# Replacing residues in an antibody against an archaeal Toprim protein

The target is a Toprim domain-containing protein from Archaea: MGHSNRSFPSNDRELLEAIDGWIEDVNMLDEGTVILVEGMKDTTALRTLGVVHPIVEVNKGRNMFDLVSDLRSEGCVNLVILTDWDRTGGIIASRIRKACSRLGVDYDLDRRRELSFLVGKWISCVESLPVFISHLDR

The starting antibody Fv, numbered sequentially along each chain: VH: EVKLLESGPGLVQPSQTLSLTCTVSGFSLTKYSVSWVRQPPGKGLEWIAAITHRGYTYYNSALKSRLSINRDTSKSQVFLKMNSLQTEDTAIYFCTRLPSDPEKAYWGPGTMVTVSS VL: DIQMTQSPPSLSASLGDKVTITCQASQDIDEELAWYQQKPGKAPRQLIRYADDLLLGTPSRFSGSGSGRDFSFSISNVASEDIASYYCLQSDNLYTFGAGTKLEIK

This is the structural model for those sequences.
């Protein structure tokens, strides 16, 4: 059951395996996990990749505390924040994180950081991930 | 209960290879990343290497040509190897989970490594 | 690589003072910054994650702020148990500690 040691992915095949591992890790998160993204294209991308947890999208103009409060009342115990890893996405992630902290809702920014470590050199959002993967999977 | 414990040789000679072990309990290495951080006497903290829950490795760029991080998940152990030791590698070596949990950080107590001829 | 410039390198305060420590990142790191306390002979203890989010058990007299490149850490009402070295840690691209600030009480 032990894993062999692996270096950072150094070719397309290893990167594809790492991304597949990331998807598996997301799906293995406990029941009560909800994923938050910026828009419908992100949701479509994650579903295309086989992500199974509920996904919600940031509504323009909505109070972030109201969004998180509603999620909590609907059974969310862990909010995975997967906004874009660019300036705007970071601002949204910060607002949601602060709302979670205020309302006592656990949040997860680690999945976002892990994905950014793997692919941030080439893409800045989840929306782009299926196309990026298709170029690796030749 | 989460614990990390470092073990190592204590005293080594220049040009030799350092081998350190971090033994963890209370969590699975398949779920959490473990890092090594060192601190020379009287100086600051320096992150040097990490191994992820999936076994991917990351290294401080200044040191990476001399470093190897490894693990045995069935034994709950993480290993650090550093080649071509020099006196400036004298430090306390810690293993830790980075990034931290919301409730608290988990660090080992550290093990002193002295590189002296 | 991301460099972290922490200042001041040392600081002397009276009990009850407010002290402030700063870290500057060489590039925008959003809020991927933590603050650590280390007492002599001990492992570091994390106080703050994501620039301003206090870990459980961190006294409320500790605070953090900032985003992007410029970050501050403050201790209000400094107590004798606050004698320690303090470090920032960026986690946006791998990990980099600031050089540290040694706090002494007069």
């Amino acid at each position: 059951m032990g894993h062999s040691n692996r270096s950072f992915p150094s070719n397309d095949r290893e990167l594809l395996e790492a991304i597949d591992g990331w998807i598996e890790d997301v799906n293995m998160l406990d029941e009560g996990t909800v994923i938050l993204v910026e828009g419908m294209k992100d949701t479509t991308a994650l579903r295309t990749l086989g992500v199974v947890h509920p996904i919600v999208e940031v509504n323009k103009g909505r109070n972030m505390f109201d969004l998180v409060s509603d999620l909590r009342s609907e059974g969310c115990v862990n909010l995975v924040i997967l906004t874009d890893w660019d300036r705007t996405g970071g601002i949204i992630a910060s607002r949601i994180r602060k709302a979670c902290s205020r309302l006592g809702v656990d949040y997860d920014l680690d999945r976002r950081r892990e994905l950014s470590f793997l692919v941030g050199k080439w893409i800045s959002c989840v929306e782009s991930l299926p196309v990026f993967i298709s170029h690796l999977d030749r | 209960e989460v614990k990390l414990l470092e073990s190592g040789p204590g005293l080594v000679q220049p040009s030799q290879t350092l081998s350190l072990t971090c033994t963890v309990s209370g969590f699975s290495l398949t779920k959490y990343s473990v890092s090594w951080v060192r601190q020379p006497p009287g100086k600051g903290l320096e992150w040097i290497a990490a191994i992820t829950h999936r076994g991917y490795t990351y290294y401080n760029s200044a040191l990476k040509s001399r470093l190897s991080i490894n693990r045995d998940t069935s034994k709950s152990q993480v290993f650090l190897k550093m080649n071509s030791l020099q006196t400036e590698d004298t430090a306390i070596y810690f293993c830790t989970r980075l990034p931290s949990d919301p409730e608290k950080a988990y660090w080992g107590p550290g093990t002193m490594v002295t590189v002296s001829s | 690589d991301i460099q972290m410039t922490q200042s001041p390198p040392s600081l002397s305060a009276s009990l009850g003072d407010k002290v402030t420590i700063t870290c500057q990142a060489s590039q925008d790191i959003d809020e991927e910054l933590a603050w650590y306390q280390q007492k002599p002979g001990k492992a570091p203890r994390q106080l703050i994650r994501y620039a301003d989010d206090l870990l459980l058990g961190t006294p409320s007299r500790f605070s953090g702020s900032g985003s992007g490149r410029d970050f501050s850490f403050s201790i209000s009402n400094v107590a004798s148990e606050d004698i320690a070295s303090y470090y920032c840690l960026q986690s946006d691209n791998l990990y980099t500690f600031g050089a540290g600030t040694k706090l002494e009480i007069k």

Every structure and binding outcome here is a computer prediction, not a measurement.

## Heavy-chain T57S and P102R

What do heavy-chain T57S and P102R do together? The mutant scores far above the starting design. In CDR-H3, P102 has no stable contact, whereas R102 forms a salt bridge with target D106. In CDR-H2, T57's hydrogen bonds to the target's R6 backbone disappear, and S57 only grazes S7 and F8 as the antibody shifts. The new charge pair plausibly helps, though neither replacement is tested alone. Both carry forward into the current lead.

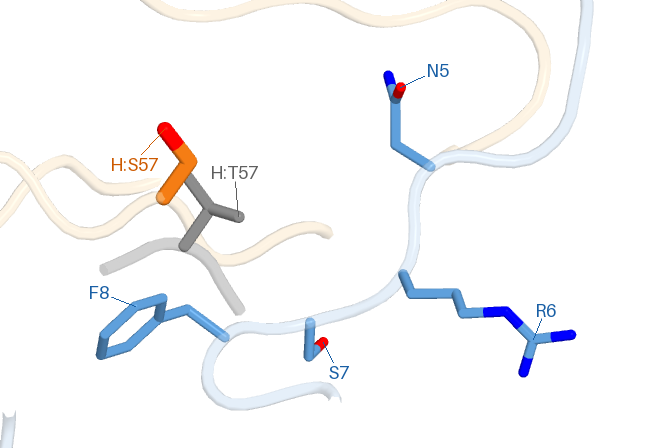
Heavy-chain T57S, with the old side chain gray, the new one orange and target N5, R6, S7 and F8 blue. In every panel, a dashed line is a polar contact in that particular model; only those that persist from model to model count as bonds in the text.

## Heavy-chain Y58L and light-chain D30Q

How do heavy-chain Y58L and light-chain D30Q fare? Predicted binding is weaker than the current lead's. Leucine still rests against target F8 and F117, and Q30 turns a glancing contact with target R112 into a hydrogen bond. However, heavy-chain Y56 leaves target F8 for R6 and P9, so disturbed aromatic packing may contribute.

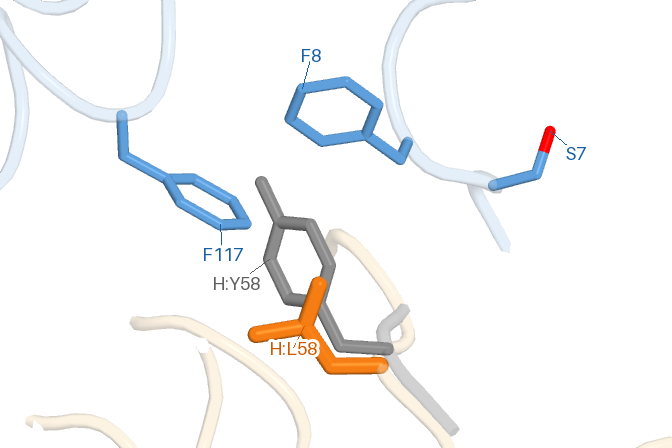
Heavy-chain Y58L beside target S7, F8 and F117.

## Heavy-chain R54T and light-chain D53P

What about heavy-chain R54T with light-chain D53P? This pair is computed to be highly unfavorable. R54 pairs with target E24 and D25, while D53 hydrogen-bonds to target S101 and Y107. Threonine lacks the charge and proline the polar side chain for those roles, but the mutant cannot be placed reliably, leaving its contacts unknown.

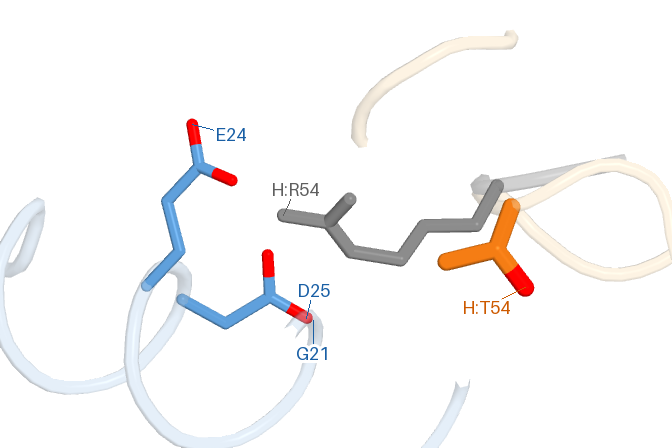
Heavy-chain R54T laid onto the earlier pose, with target G21, E24 and D25.

## Heavy-chain Y56L and light-chain R49I

What follows from heavy-chain Y56L and light-chain R49I? The mutant scores far below the current lead. Y56 lies against target F8 and A18, but leucine only brushes A18 and L118 in a shifted pose. Framework R49 touches and hydrogen-bonds to target Y107, while isoleucine finds no lasting partner. Both new side chains may simply be too short.

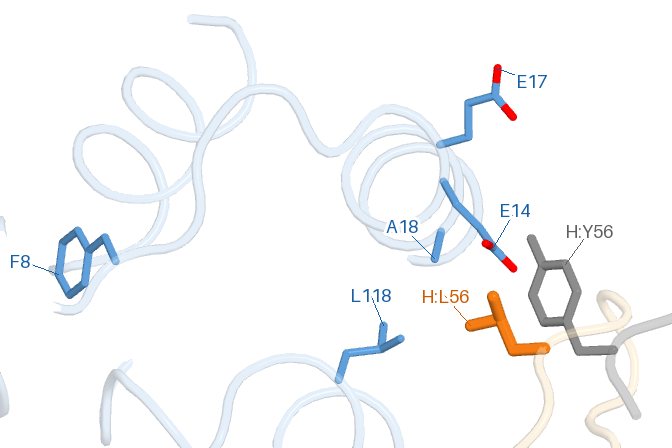
Heavy-chain Y56L among target F8, E14, E17, A18 and L118.

## Heavy-chain D101S

Does heavy-chain D101S matter? Yes, predicted binding is stronger. The aspartate has no consistent partner, but serine nestles against target Y107 and D108 and hydrogen-bonds to D110 and the backbone of L109. A small, neutral hydroxyl probably suits this acidic stretch better than another negative charge. The replacement joins the current lead.

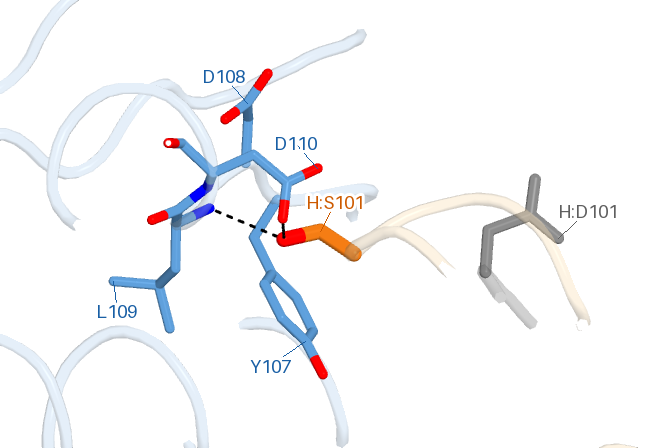
Heavy-chain D101S, with the old binder laid onto the new pose beside target Y107, D108, L109 and D110.

## Light-chain S91G

What does light-chain S91G change? It scores about level with the current lead and is not kept. Serine and glycine alike only skim target R113, suggesting that this side chain contributes little.

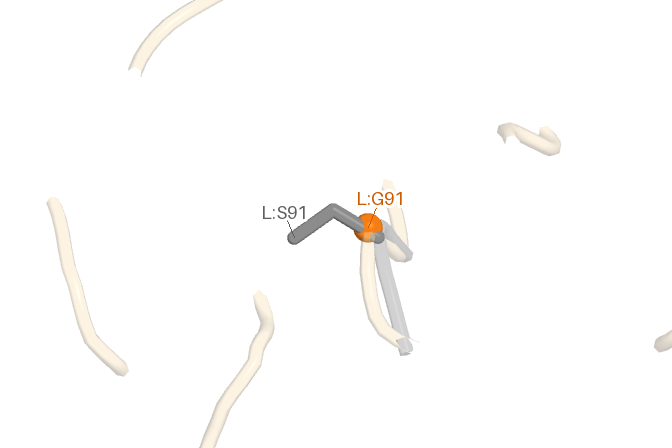
Light-chain S91G, with no target residue near enough to draw.

## Heavy-chain Y56E and light-chain L94F

How does heavy-chain Y56E combine with light-chain L94F? Predicted binding is much weaker. F94 keeps leucine's contact with target F117, but E56 gives up target F8 and A18. Nearby, heavy-chain R54 loses its bonds to target G21 and E24. A carboxylate seems ill suited to the nonpolar patch, although the bulkier F94 could share the blame.

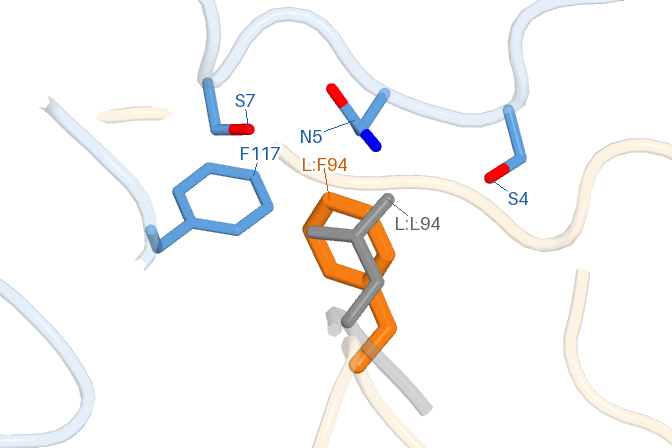
Light-chain L94F near target S4, N5, S7 and F117.

## Heavy-chain S57W and light-chain E32M

Where do heavy-chain S57W and light-chain E32M land? They score below the current lead, in which S57 shares a backbone hydrogen bond with target F8. Tryptophan instead leans on target R6 and S7, and the pose moves, pulling heavy-chain Y56 and Y58 off F8. M32 still touches target R113 but cannot keep glutamate's salt bridge. Either change could be responsible.

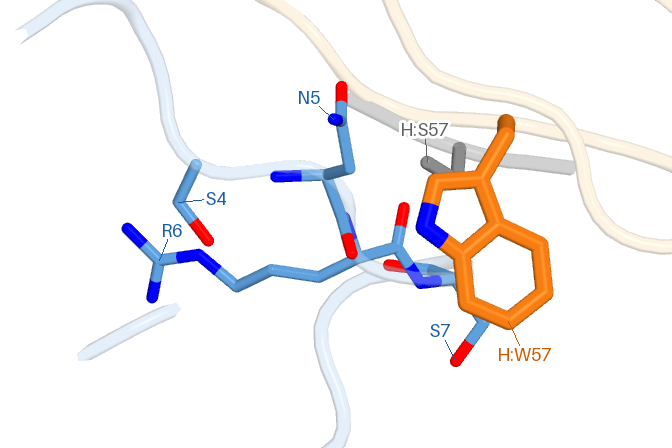
Heavy-chain S57W alongside target S4, N5, R6 and S7.

## Heavy-chain Y56R and light-chain Y50K

What happens with heavy-chain Y56R and light-chain Y50K? The combination is computed to be strongly unfavorable. K50 retains tyrosine's packing with target R97, Y107 and L109, though it puts a positive charge beside R97. R56 trades target F8 and A18 for a faint contact with E14, and the antibody shifts. Lost packing and charge repulsion are both plausible causes.

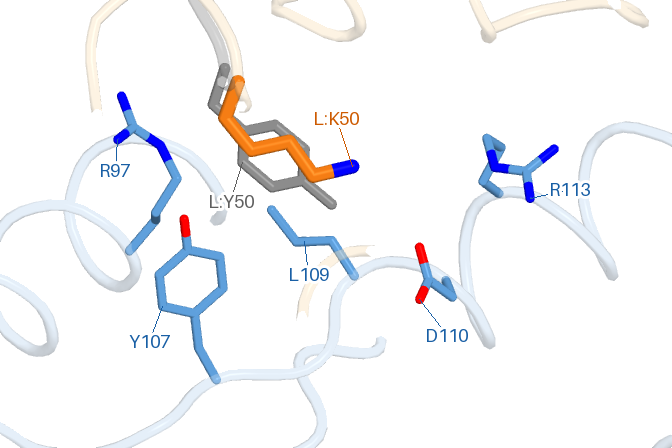
Light-chain Y50K with target R97, Y107, L109, D110 and R113.

## Light-chain E31R and L94I

What is the effect of light-chain E31R and L94I? The mutant scores far below the current lead. E31 forms salt bridges with target R97 and K98, and L94 sits against target F117. No trustworthy pose emerges for the mutant, so repulsion between R31 and that basic patch is only a likely explanation.

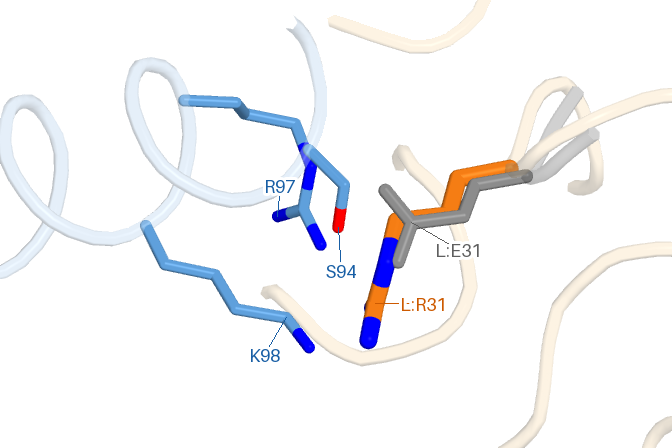
Light-chain E31R laid onto the earlier pose, with target S94, R97 and K98.

## Heavy-chain H53Y and light-chain D52Q

And heavy-chain H53Y with light-chain D52Q? Predicted binding is far weaker. H53 hydrogen-bonds to target D25, and D52 pairs with target R97 and K98. Tyrosine may crowd the first site and glutamine removes the charge at the second, but the modelled complex is too uncertain to show what happens.

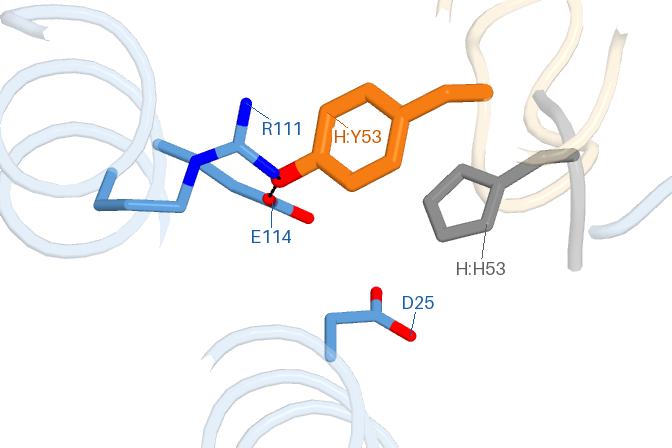
Heavy-chain H53Y near target D25, R111 and E114.

## Heavy-chain R54K

How does heavy-chain R54K compare with the current lead? It scores far below. Lysine keeps the salt bridges to target E24 and D25 and still touches G21, but loses the hydrogen bond to G21's backbone. Heavy-chain Y56 also slips off target F8. Charge alone appears insufficient: arginine's branched tip may hold the loop in place through its extra hydrogen bonding.

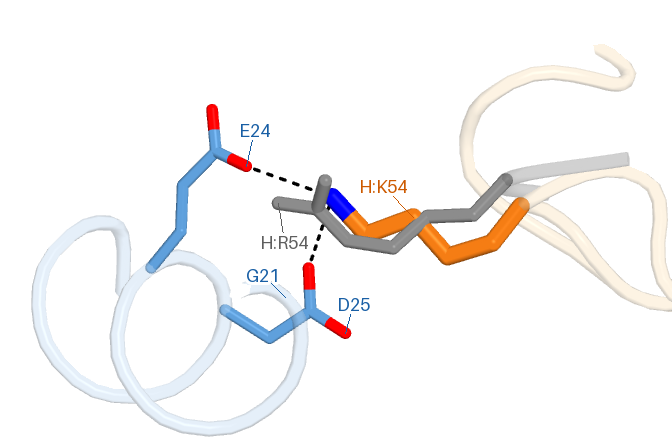
Heavy-chain R54K facing target G21, E24 and D25.

## Light-chain D28G

Does light-chain D28G make a difference? Predicted binding is essentially unchanged, and the current lead stays. Neither residue engages the target steadily. Light-chain D52 loses its salt bridge to target K98, apparently at little cost.

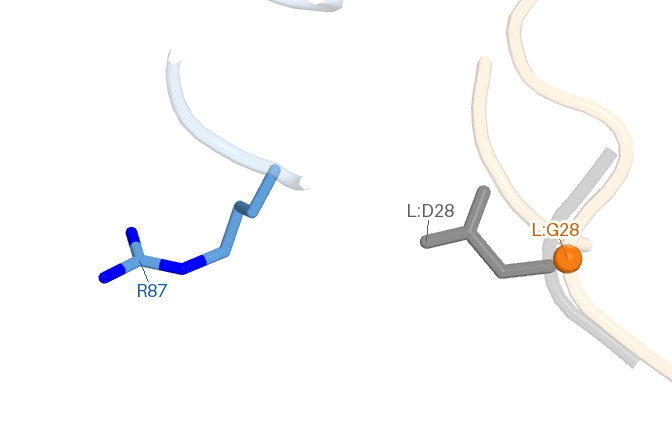
Light-chain D28G near target R87.

## Light-chain E31D

What comes of light-chain E31D? It is computed to be unfavorable. Aspartate keeps the hydrogen bond to target S94 and the salt bridge to R97, but no longer pairs with K98 or lies snugly against S94. Light-chain D53 also loses its bond to target S101. Glutamate's extra reach seems useful here.

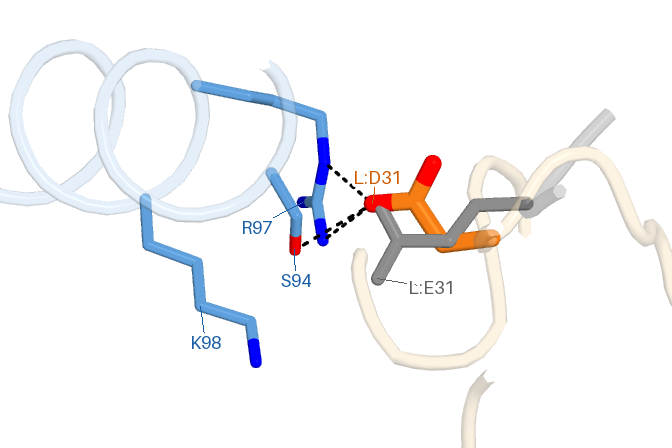
Light-chain E31D beside target S94, R97 and K98.

## Light-chain L94Q

How does light-chain L94Q perform? Predicted binding is weaker. Leucine rests against target F117, whereas glutamine makes no lasting contact, and heavy-chain Y56 loses target A18. The phenyl ring of F117 probably prefers a nonpolar neighbor.

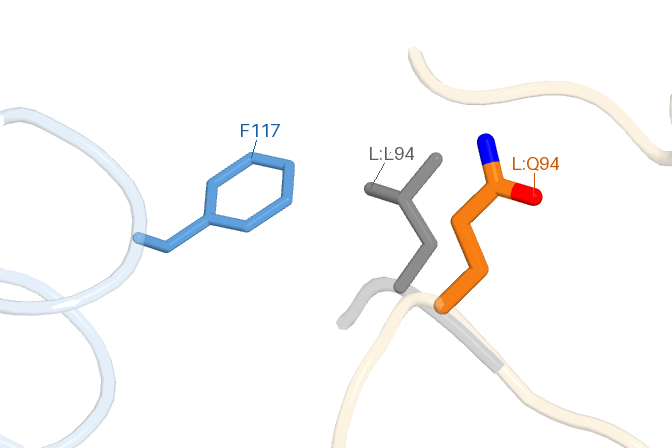
Light-chain L94Q next to target F117.

## Heavy-chain R54T and Y58R

What does heavy-chain R54T do alongside Y58R? The mutant scores far below the current lead. T54 abandons target G21, E24 and D25, merely grazing H3 and R6. R58 keeps target F117 but loses F8. The pose shifts too, weakening the modelled hydrogen bonding between heavy-chain S101 and target D110. Both replacements may contribute.

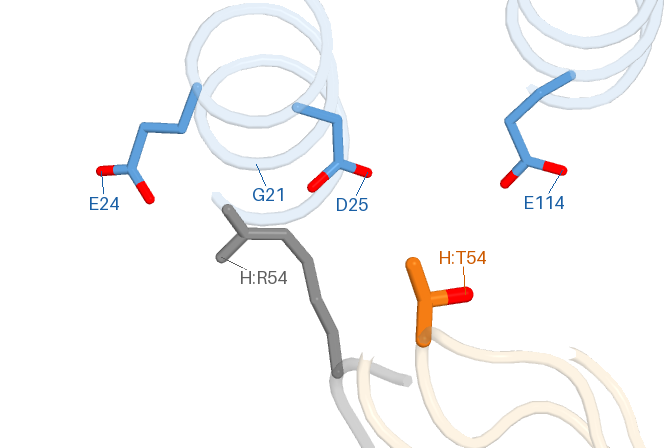
Heavy-chain R54T with target G21, E24, D25 and E114.

## Heavy-chain T57S, D101S and P102R together

The best design overall carries these three replacements and scores far above the start, with a confidently predicted interface: VH: EVKLLESGPGLVQPSQTLSLTCTVSGFSLTKYSVSWVRQPPGKGLEWIAAITHRGYSYYNSALKSRLSINRDTSKSQVFLKMNSLQTEDTAIYFCTRLPSSREKAYWGPGTMVTVSS VL: DIQMTQSPPSLSASLGDKVTITCQASQDIDEELAWYQQKPGKAPRQLIRYADDLLLGTPSRFSGSGSGRDFSFSISNVASEDIASYYCLQSDNLYTFGAGTKLEIK

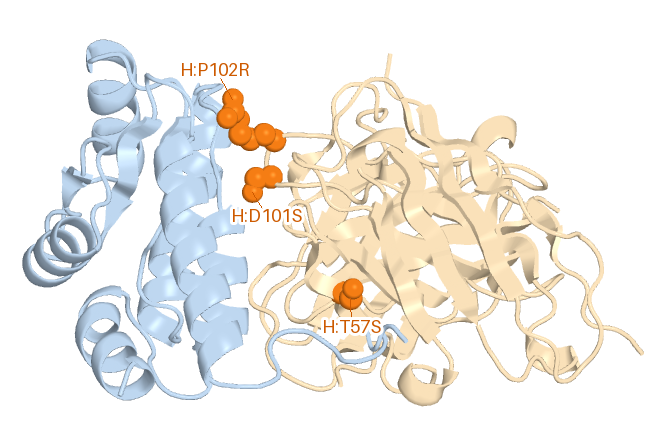
The final complex, with the target pale blue, the antibody pale orange and the side chains of heavy-chain T57S, D101S and P102R as orange spheres.

## What this target wants

The predictions favor matching each charged patch on the target. Its acidic E24 and D25 call for arginine at heavy-chain 54, where even lysine falls well short. Near target D108 and D110, heavy-chain 101 does better as serine than as aspartate. Heavy-chain R102 reaches target D106, though its benefit is not separated from T57S. On the basic side, light-chain E31 and D52 meet target R97 and K98, and light-chain E32 meets target R113. Glutamate is preferred over aspartate at 31.

They also favor nonpolar cover for target F8 and F117, supplied by heavy-chain Y56 and Y58 and light-chain L94. Light-chain R49, Y50 and D53 surround target Y107. Of these, only L94 is tested alone, so the case for keeping the others is less direct.

The changes to avoid are removing or reversing paired charges, stripping aromatic rings from CDR-H2, and assuming that a side chain of the same charge will do the same job.